Engineer: The target is a bacterial HTH Mu-type domain-containing protein.

Target sequence: MPDIPCTHVTVTPLVVRPRDMDADRNVNNAVYFEYFHQSRLEHLARLGLWNPRSPQDDNVFALAENTCRYLARSFYGDVLSIWTATHAVGQSSFQLIYRVWRQNDDALIAASHSVQVWLDGSNRPTALPPHVRERLTASLCTDLPNMPSRE

Starting minibinder: MSRRARDRRRLIEAFAMINQAPRMGPQFLPIGLKMLAEVLSALIKEYKDSEEKMRLINELKADAAILVMKSDEEILDRAIETIFKFFATP

Backbone model:
């Protein structure tokens, strides 16, 4: 597992639960998007862009794109570390990138990105408010390691 | 990966677990505290004669004590900055 490249990389630890698994005894592919949802909210909270006590007050955005590249299996009892970083800031949107590491063996489990689009009161894309743009820009870490550890 | 890079990562992971435990579940707190204690114990043994390094370790202990009581993103950010500062010098 490589070093964490920037202070604004958000680390979200997770423990794989029995309910996360498929009948084939590894984490269901769709469950990784629930992990990314968790880690995205932790990242936004850290940036002051999401408040769990008042989630609707400051930030209205839609998830326009969410991907997952599956690189290794994970299993019940694994402890995962999800790294989340602000990859890019556009006019009305921003892109986050994710890496899922297993703590025991430093394996790269999955890689992802997501695109969030800021919405106005009519659910139409609109420019990022200045305070949102400022905080996202200050958190830029434009790349994360995406190579698995050698075997 | 060097031992120093691994120690830095594990401190960050431990602080994240401690900070997130109220939202994620009580089991994360013992895991985070155990990991923190293991890394800090090793760093104390290595750096016990360095006044500056020990000051940073004590700052991390204080931040962890606060985060055990309540999640706080400003305290987490401060702890992460202290961790990076600790490993910026030999």
């Amino acid at each position: 597992m490589p070093d964490i490249p920037c202070t604004h990389v958000t680390v979200t630890p997770l423990v794989v639960r029995p309910r996360d698994m498929d009948a084939d005894r590894n984490v269901n592919n769709a469950v990784y998007f629930e992990y990314f949802h968790q880690s995205r909210l932790e990242h936004l909270a850290r940036l002051g862009l999401w408040n769990p006590r008042s989630p609707q007050d400051d930030n209205v955005f839609a998830l326009a794109e969410n991907t997952c590249r599956y690189l290794a299996r994970s299993f019940y009892g694994d402890v995962l570390s999800i790294w989340t970083a602000t990859h890019a800031v556009g006019q009305s949107s921003f892109q986050l990138i994710y890496r899922v590491w297993r703590q025991n063996d430093d394996a790269l489990i999955a890689a992802s990105h997501s695109v969030q689009v800021w919405l106005d009161g009519s659910n139409r894309p609109t420019a990022l408010p200045p305070h949102v743009r400022e905080r996202l820009t200050a958190s830029l870490c434009t790349d994360l390691p995406n190579m698995p550890s050698r075997e | 990966m060097s031992r120093r890079a691994r120690d830095r990562r594990r401190l960050i992971e431990a602080f994240a677990m401690i900070n997130q435990a109220p939202r994620m579940g009580p089991q994360f707190l013992p895991i985070g505290l155990k990991m923190l204690a293991e890394v800090l114990s090793a760093l104390i043994k290595e750096y016990k004669d360095s006044e500056e390094k020990m000051r940073l370790i004590n700052e991390l202990k204080a931040d962890a004590a606060i985060l055990v009581m309540k999640s706080d993103e400003e305290i987490l950010d401060r702890a992460i900055e202290t961790i990076f500062k600790f490993f910026a010098t030999p």

Analyst: All structures and binding outcomes here are predictions, with no experiments behind them.

Engineer: Does the binder change R23→P raise, lower or preserve binding?

Analyst: It's predicted to preserve it, so the starting design remains the current lead. The salt bridge from helix 1 to target E42 disappears, proline finds no steady partner, and the pose shifts. That bridge seems dispensable.

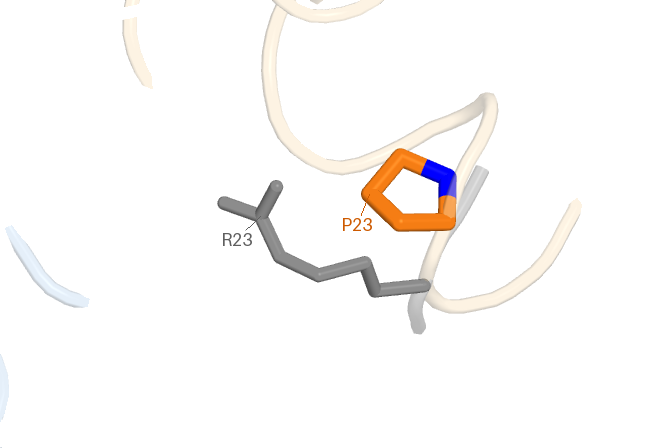
R23→P, with the old binder overlaid on the new pose, the old side chain gray and the new orange; target residues, otherwise blue, are too distant to appear. Each close-up shows one of several predicted models, with close polar atoms joined by dashes; the text counts only contacts that most of the models share.

Engineer: What's A16→G likely to do to binding?

Analyst: Likely nothing. Alanine in helix 1 rests against target V11 and P13, which glycine only grazes. Small gains elsewhere may offset the missing methyl group.

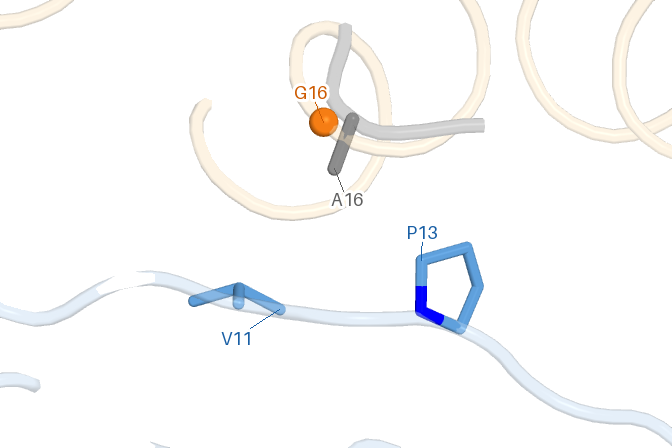
A16→G beside target V11 and P13.

Engineer: Is the binder improved by I12→L?

Analyst: It appears not; predicted binding worsens. Isoleucine in helix 1 fits against target I4 and V11, while the leucine design can't be placed reliably. Both are hydrophobic and equal in size, so the branching may matter.

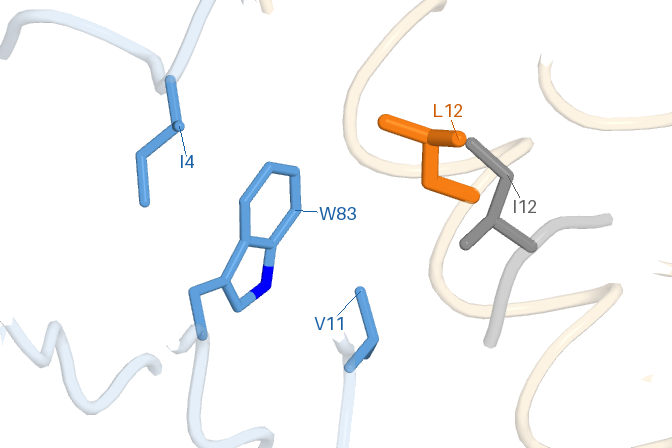
I12→L with target I4, V11 and W83.

Engineer: Is D77→W an upgrade over the current lead?

Analyst: No, it's a predicted downgrade. Aspartate in helix 4 forms a salt bridge with target R46. Tryptophan lies against target T7, H8 and R46, but the broader contact apparently can't replace the charge pairing.

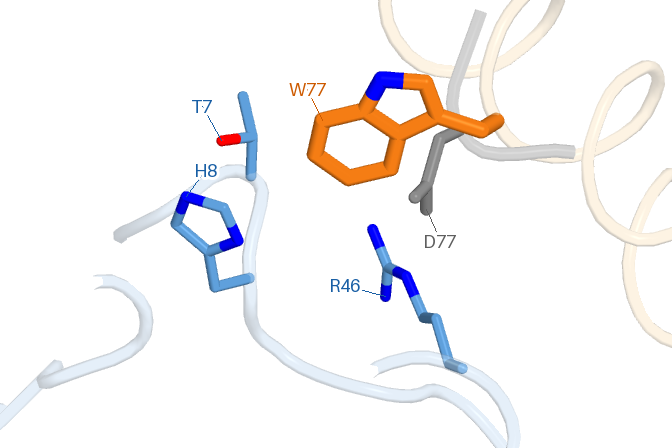
D77→W with target T7, H8 and R46.

Engineer: Does E13→S raise, lower or preserve binding?

Analyst: It's expected to preserve it. Glutamate in helix 1 hydrogen-bonds to target S81 and touches Q103, while serine hardly reaches either. The pose shifts, and new contacts, including binder I12 against target W83, may compensate.

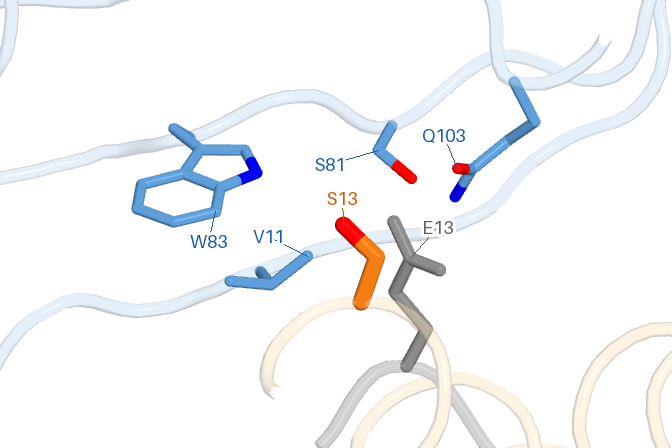
E13→S with target V11, S81, W83 and Q103.

Engineer: What's F28→V likely to do?

Analyst: Likely nothing to predicted binding. The ring in helix 2 covers target L14 and V15, whereas valine just brushes V15. This hydrophobic contact seems to contribute little.

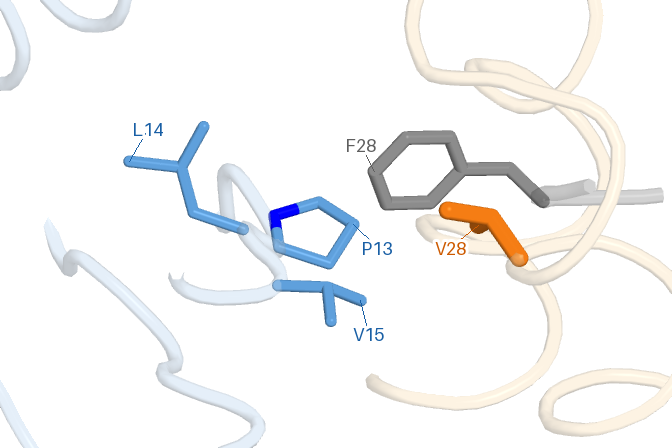
F28→V beside target P13, L14 and V15.

Engineer: Is the binder improved by R9→Q?

Analyst: It appears not; predicted binding worsens sharply. Arginine in helix 1 lies against target M1 and forms a salt bridge with target D106. With glutamine, no dependable pose emerges, suggesting that arginine's charge, reach or both are important.

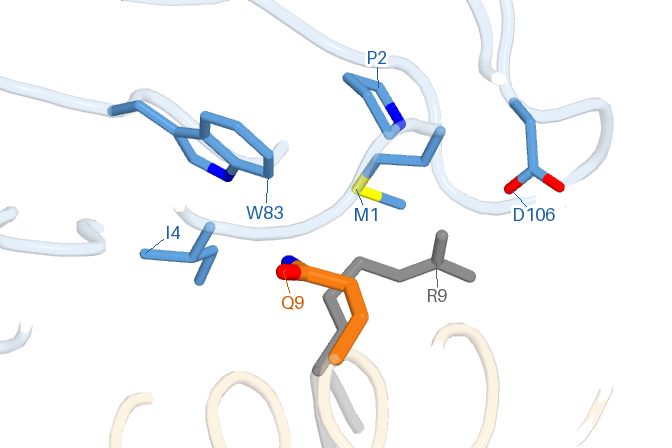
R9→Q with target M1, P2, I4, W83 and D106.

Engineer: Is Q20→D an upgrade?

Analyst: No, it's a computed downgrade. Glutamine in helix 1 hydrogen-bonds to the target's V11 backbone and touches its T12 and E42. The aspartate design's pose is uncertain, but a negative charge near E42 could be repelled.

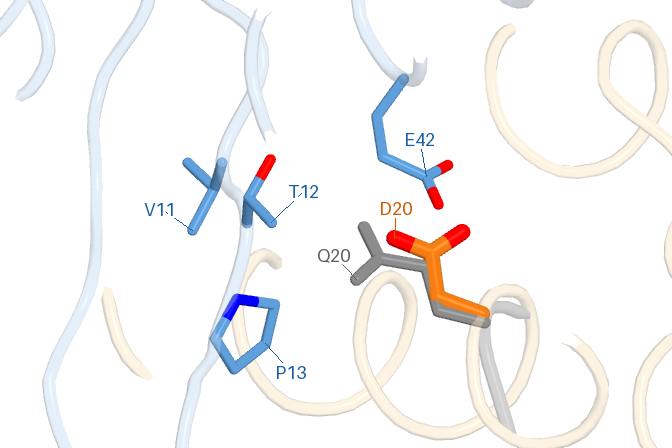
Q20→D overlaid on the earlier pose, with target V11, T12, P13 and E42.

Engineer: Does M24→R raise, lower or preserve binding?

Analyst: It preserves it, by the prediction. This helix 1 position trades hydrophobic contact with target L14 for a hydrogen bond to the target's P13 backbone, apparently an even exchange.

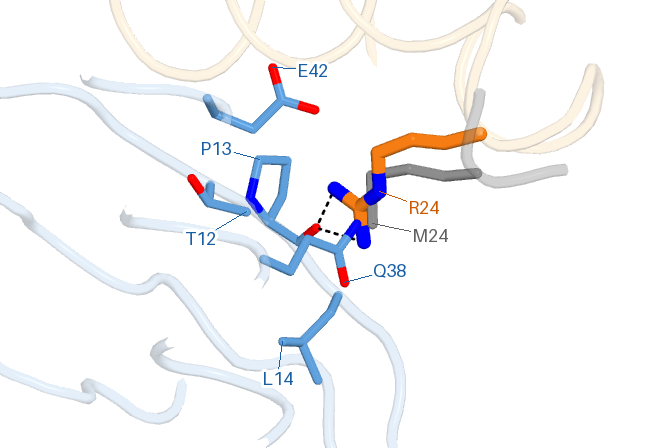
M24→R with target T12, P13, L14, Q38 and E42.

Engineer: What's A16→K likely to do?

Analyst: It's expected to diminish binding greatly. Alanine sits against target V11 and P13, and the lysine design has no trustworthy placement. A long, charged side chain probably can't fit against that nonpolar patch.

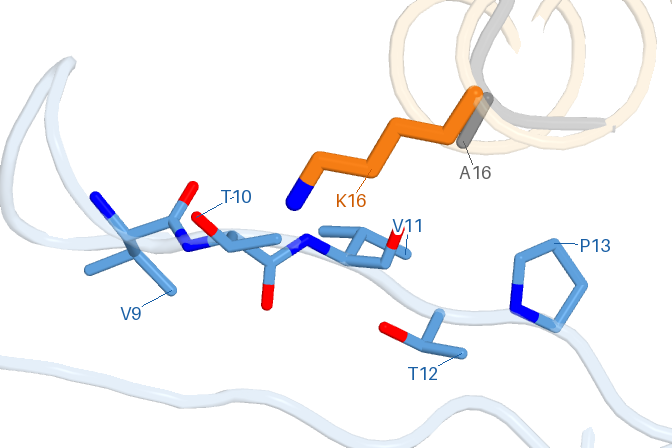
A16→K overlaid on the earlier pose, with target V9 through P13.

Engineer: Is the binder improved by I80→D?

Analyst: It appears not; modelled binding worsens. Isoleucine in helix 4 rests on target T7, while aspartate pairs with target R46 instead. Binder I12 also loses target I4. The new salt bridge seemingly doesn't repay the lost packing.

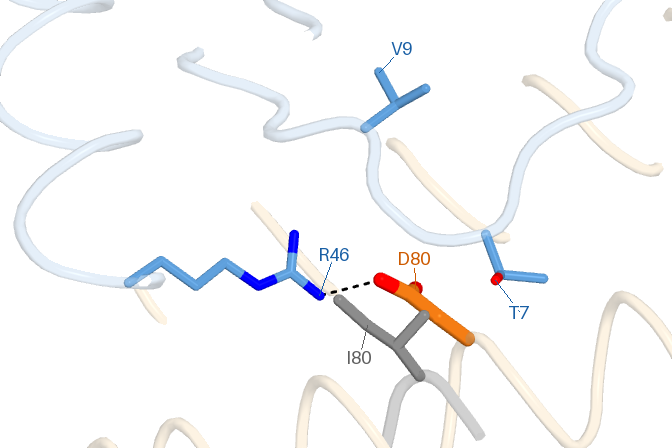
I80→D with target T7, V9 and R46.

Engineer: Is A16→S an upgrade over the current lead?

Analyst: Yes, it's a predicted upgrade, and this design becomes the current lead. Serine keeps target V11 but gives up P13, which binder F28 picks up, while binder M24 reaches target Q38. Serine is probably small enough to fit, and the benefit may come from how its neighbors settle.

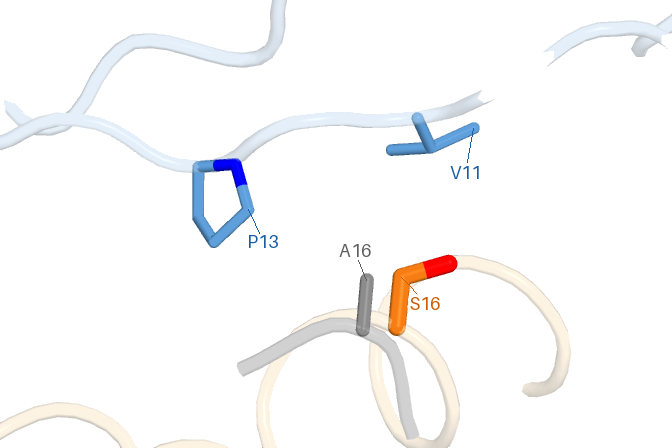
A16→S beside target V11 and P13.

Engineer: With S16 carried forward, does F84→M raise, lower or preserve binding?

Analyst: It's predicted to lower it. Phenylalanine in helix 4 meets target C6 and T7. Methionine keeps both and adds target I4, but binder R8 loses its hydrogen bond to that residue's backbone. The rigid ring may hold this region in place better.

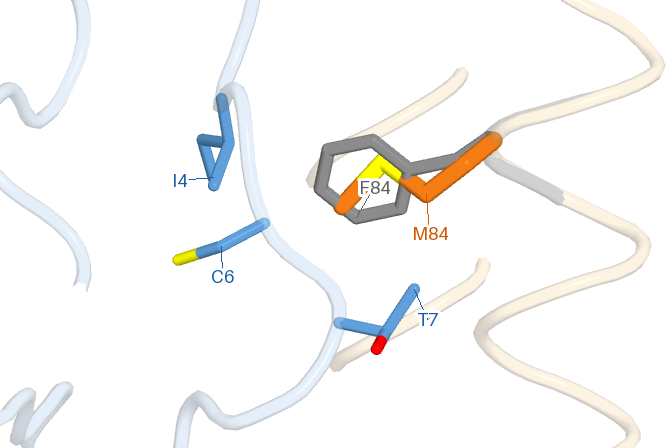
F84→M, with the old binder overlaid on the new pose, beside target I4, C6 and T7.

Engineer: What's A5→Y likely to do to binding?

Analyst: Likely diminish it, by the prediction. Either side chain touches target D3 from helix 1, so the ring gains no partner, and binder M1 loses target P2. The added bulk may disturb the binder's N-terminus.

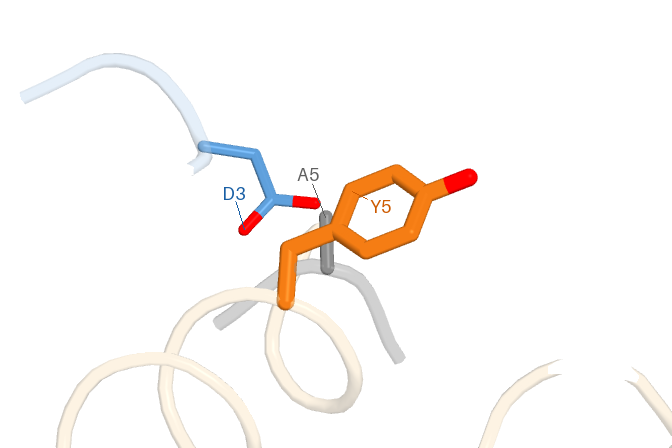
A5→Y beside target D3.

Engineer: Is the binder improved by D77→V?

Analyst: It appears not; predicted binding is far worse. Valine still touches target R46 but can't form the salt bridge. Together with the tryptophan design, this suggests that the negative charge is what counts.

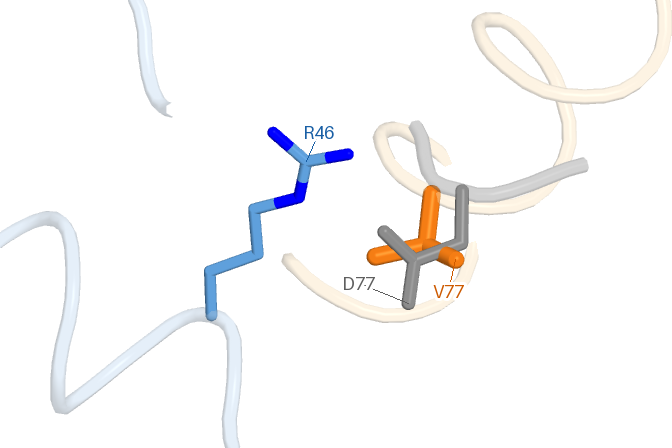
D77→V beside target R46.

Engineer: Is I80→S an upgrade?

Analyst: No, it's a modelled downgrade. Serine still meets target T7, but binder R8 loses its bond to the target's I4 backbone, and binder M24 leaves target L14 and Q38. As with aspartate, a smaller polar residue seems a poor substitute for hydrophobic bulk.

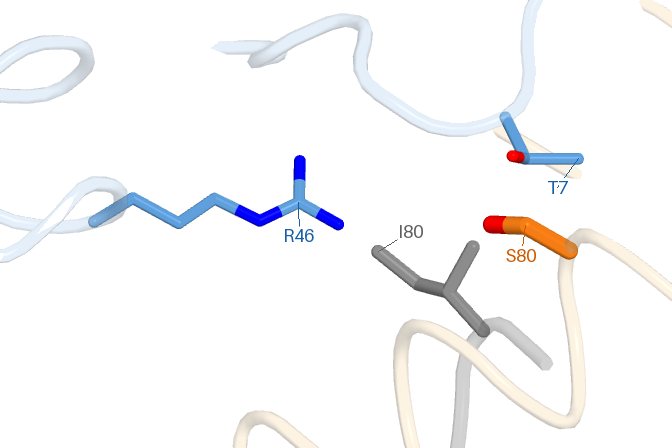
I80→S with target T7 and R46.

Engineer: Does Q20→S raise, lower or preserve binding?

Analyst: It's predicted to raise it, making this the current lead. Serine gives up the hydrogen bond to the target's V11 backbone and only skims its P13 and E42, so its own contacts don't explain the gain. However, binder E73 no longer sits near target E42, which may ease repulsion. Unlike aspartate, serine brings no negative charge of its own.

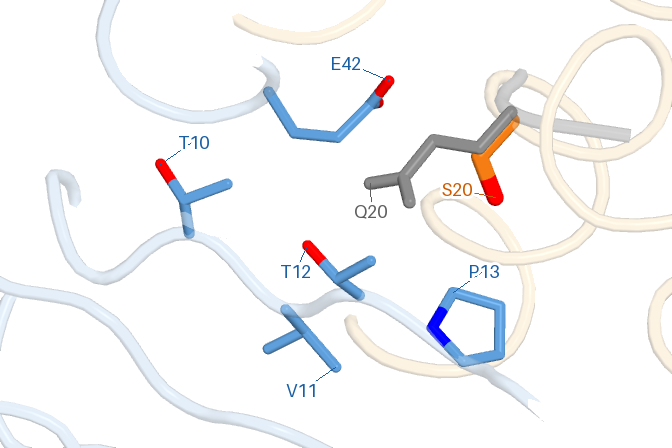
Q20→S with target T10 through P13 and E42.

Engineer: Which design is best overall?

Analyst: The one carrying A16→S and Q20→S. Its predicted binding is far better than the starting design's, and its interface is modelled with confidence.

Final sequence: MSRRARDRRRLIEAFSMINSAPRMGPQFLPIGLKMLAEVLSALIKEYKDSEEKMRLINELKADAAILVMKSDEEILDRAIETIFKFFATP

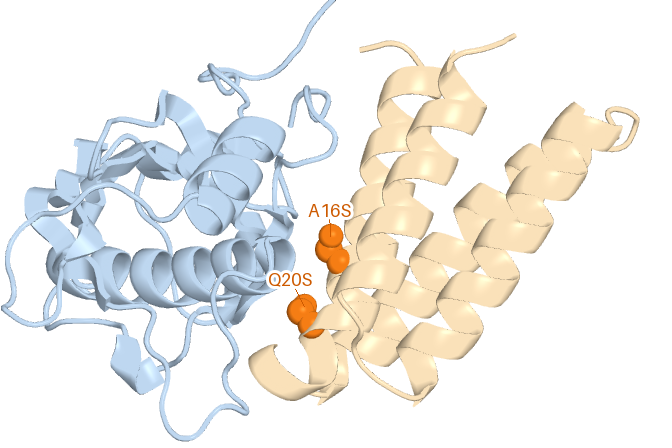
The final complex, with the target pale blue, the binder pale orange and the changed side chains, S16 and S20, as orange spheres.

Engineer: What does this target want from a binder?

Analyst: The predictions favor an interface carried by helices 1 and 4. On helix 1, they prefer arginine at 9 and isoleucine at 12, against the target's N-terminal stretch. In the final design, binder R9 contacts target M1 and I4 without the D106 bridge, so its value may go beyond that pairing. Small residues suit the other sensitive sites: alanine at 5 and serine at 16 and 20. On helix 4, they favor aspartate at 77 for target R46, with hydrophobic isoleucine at 80 and aromatic phenylalanine at 84 around target C6 and T7.

Binder positions 13, 23, 24 and 28 each tolerate the one substitution tried. The predictions argue against bulk at 5, glutamine at 9, leucine at 12, a long charged residue at 16, an acid at 20, losing the charge at 77, small polar residues at 80 and methionine at 84.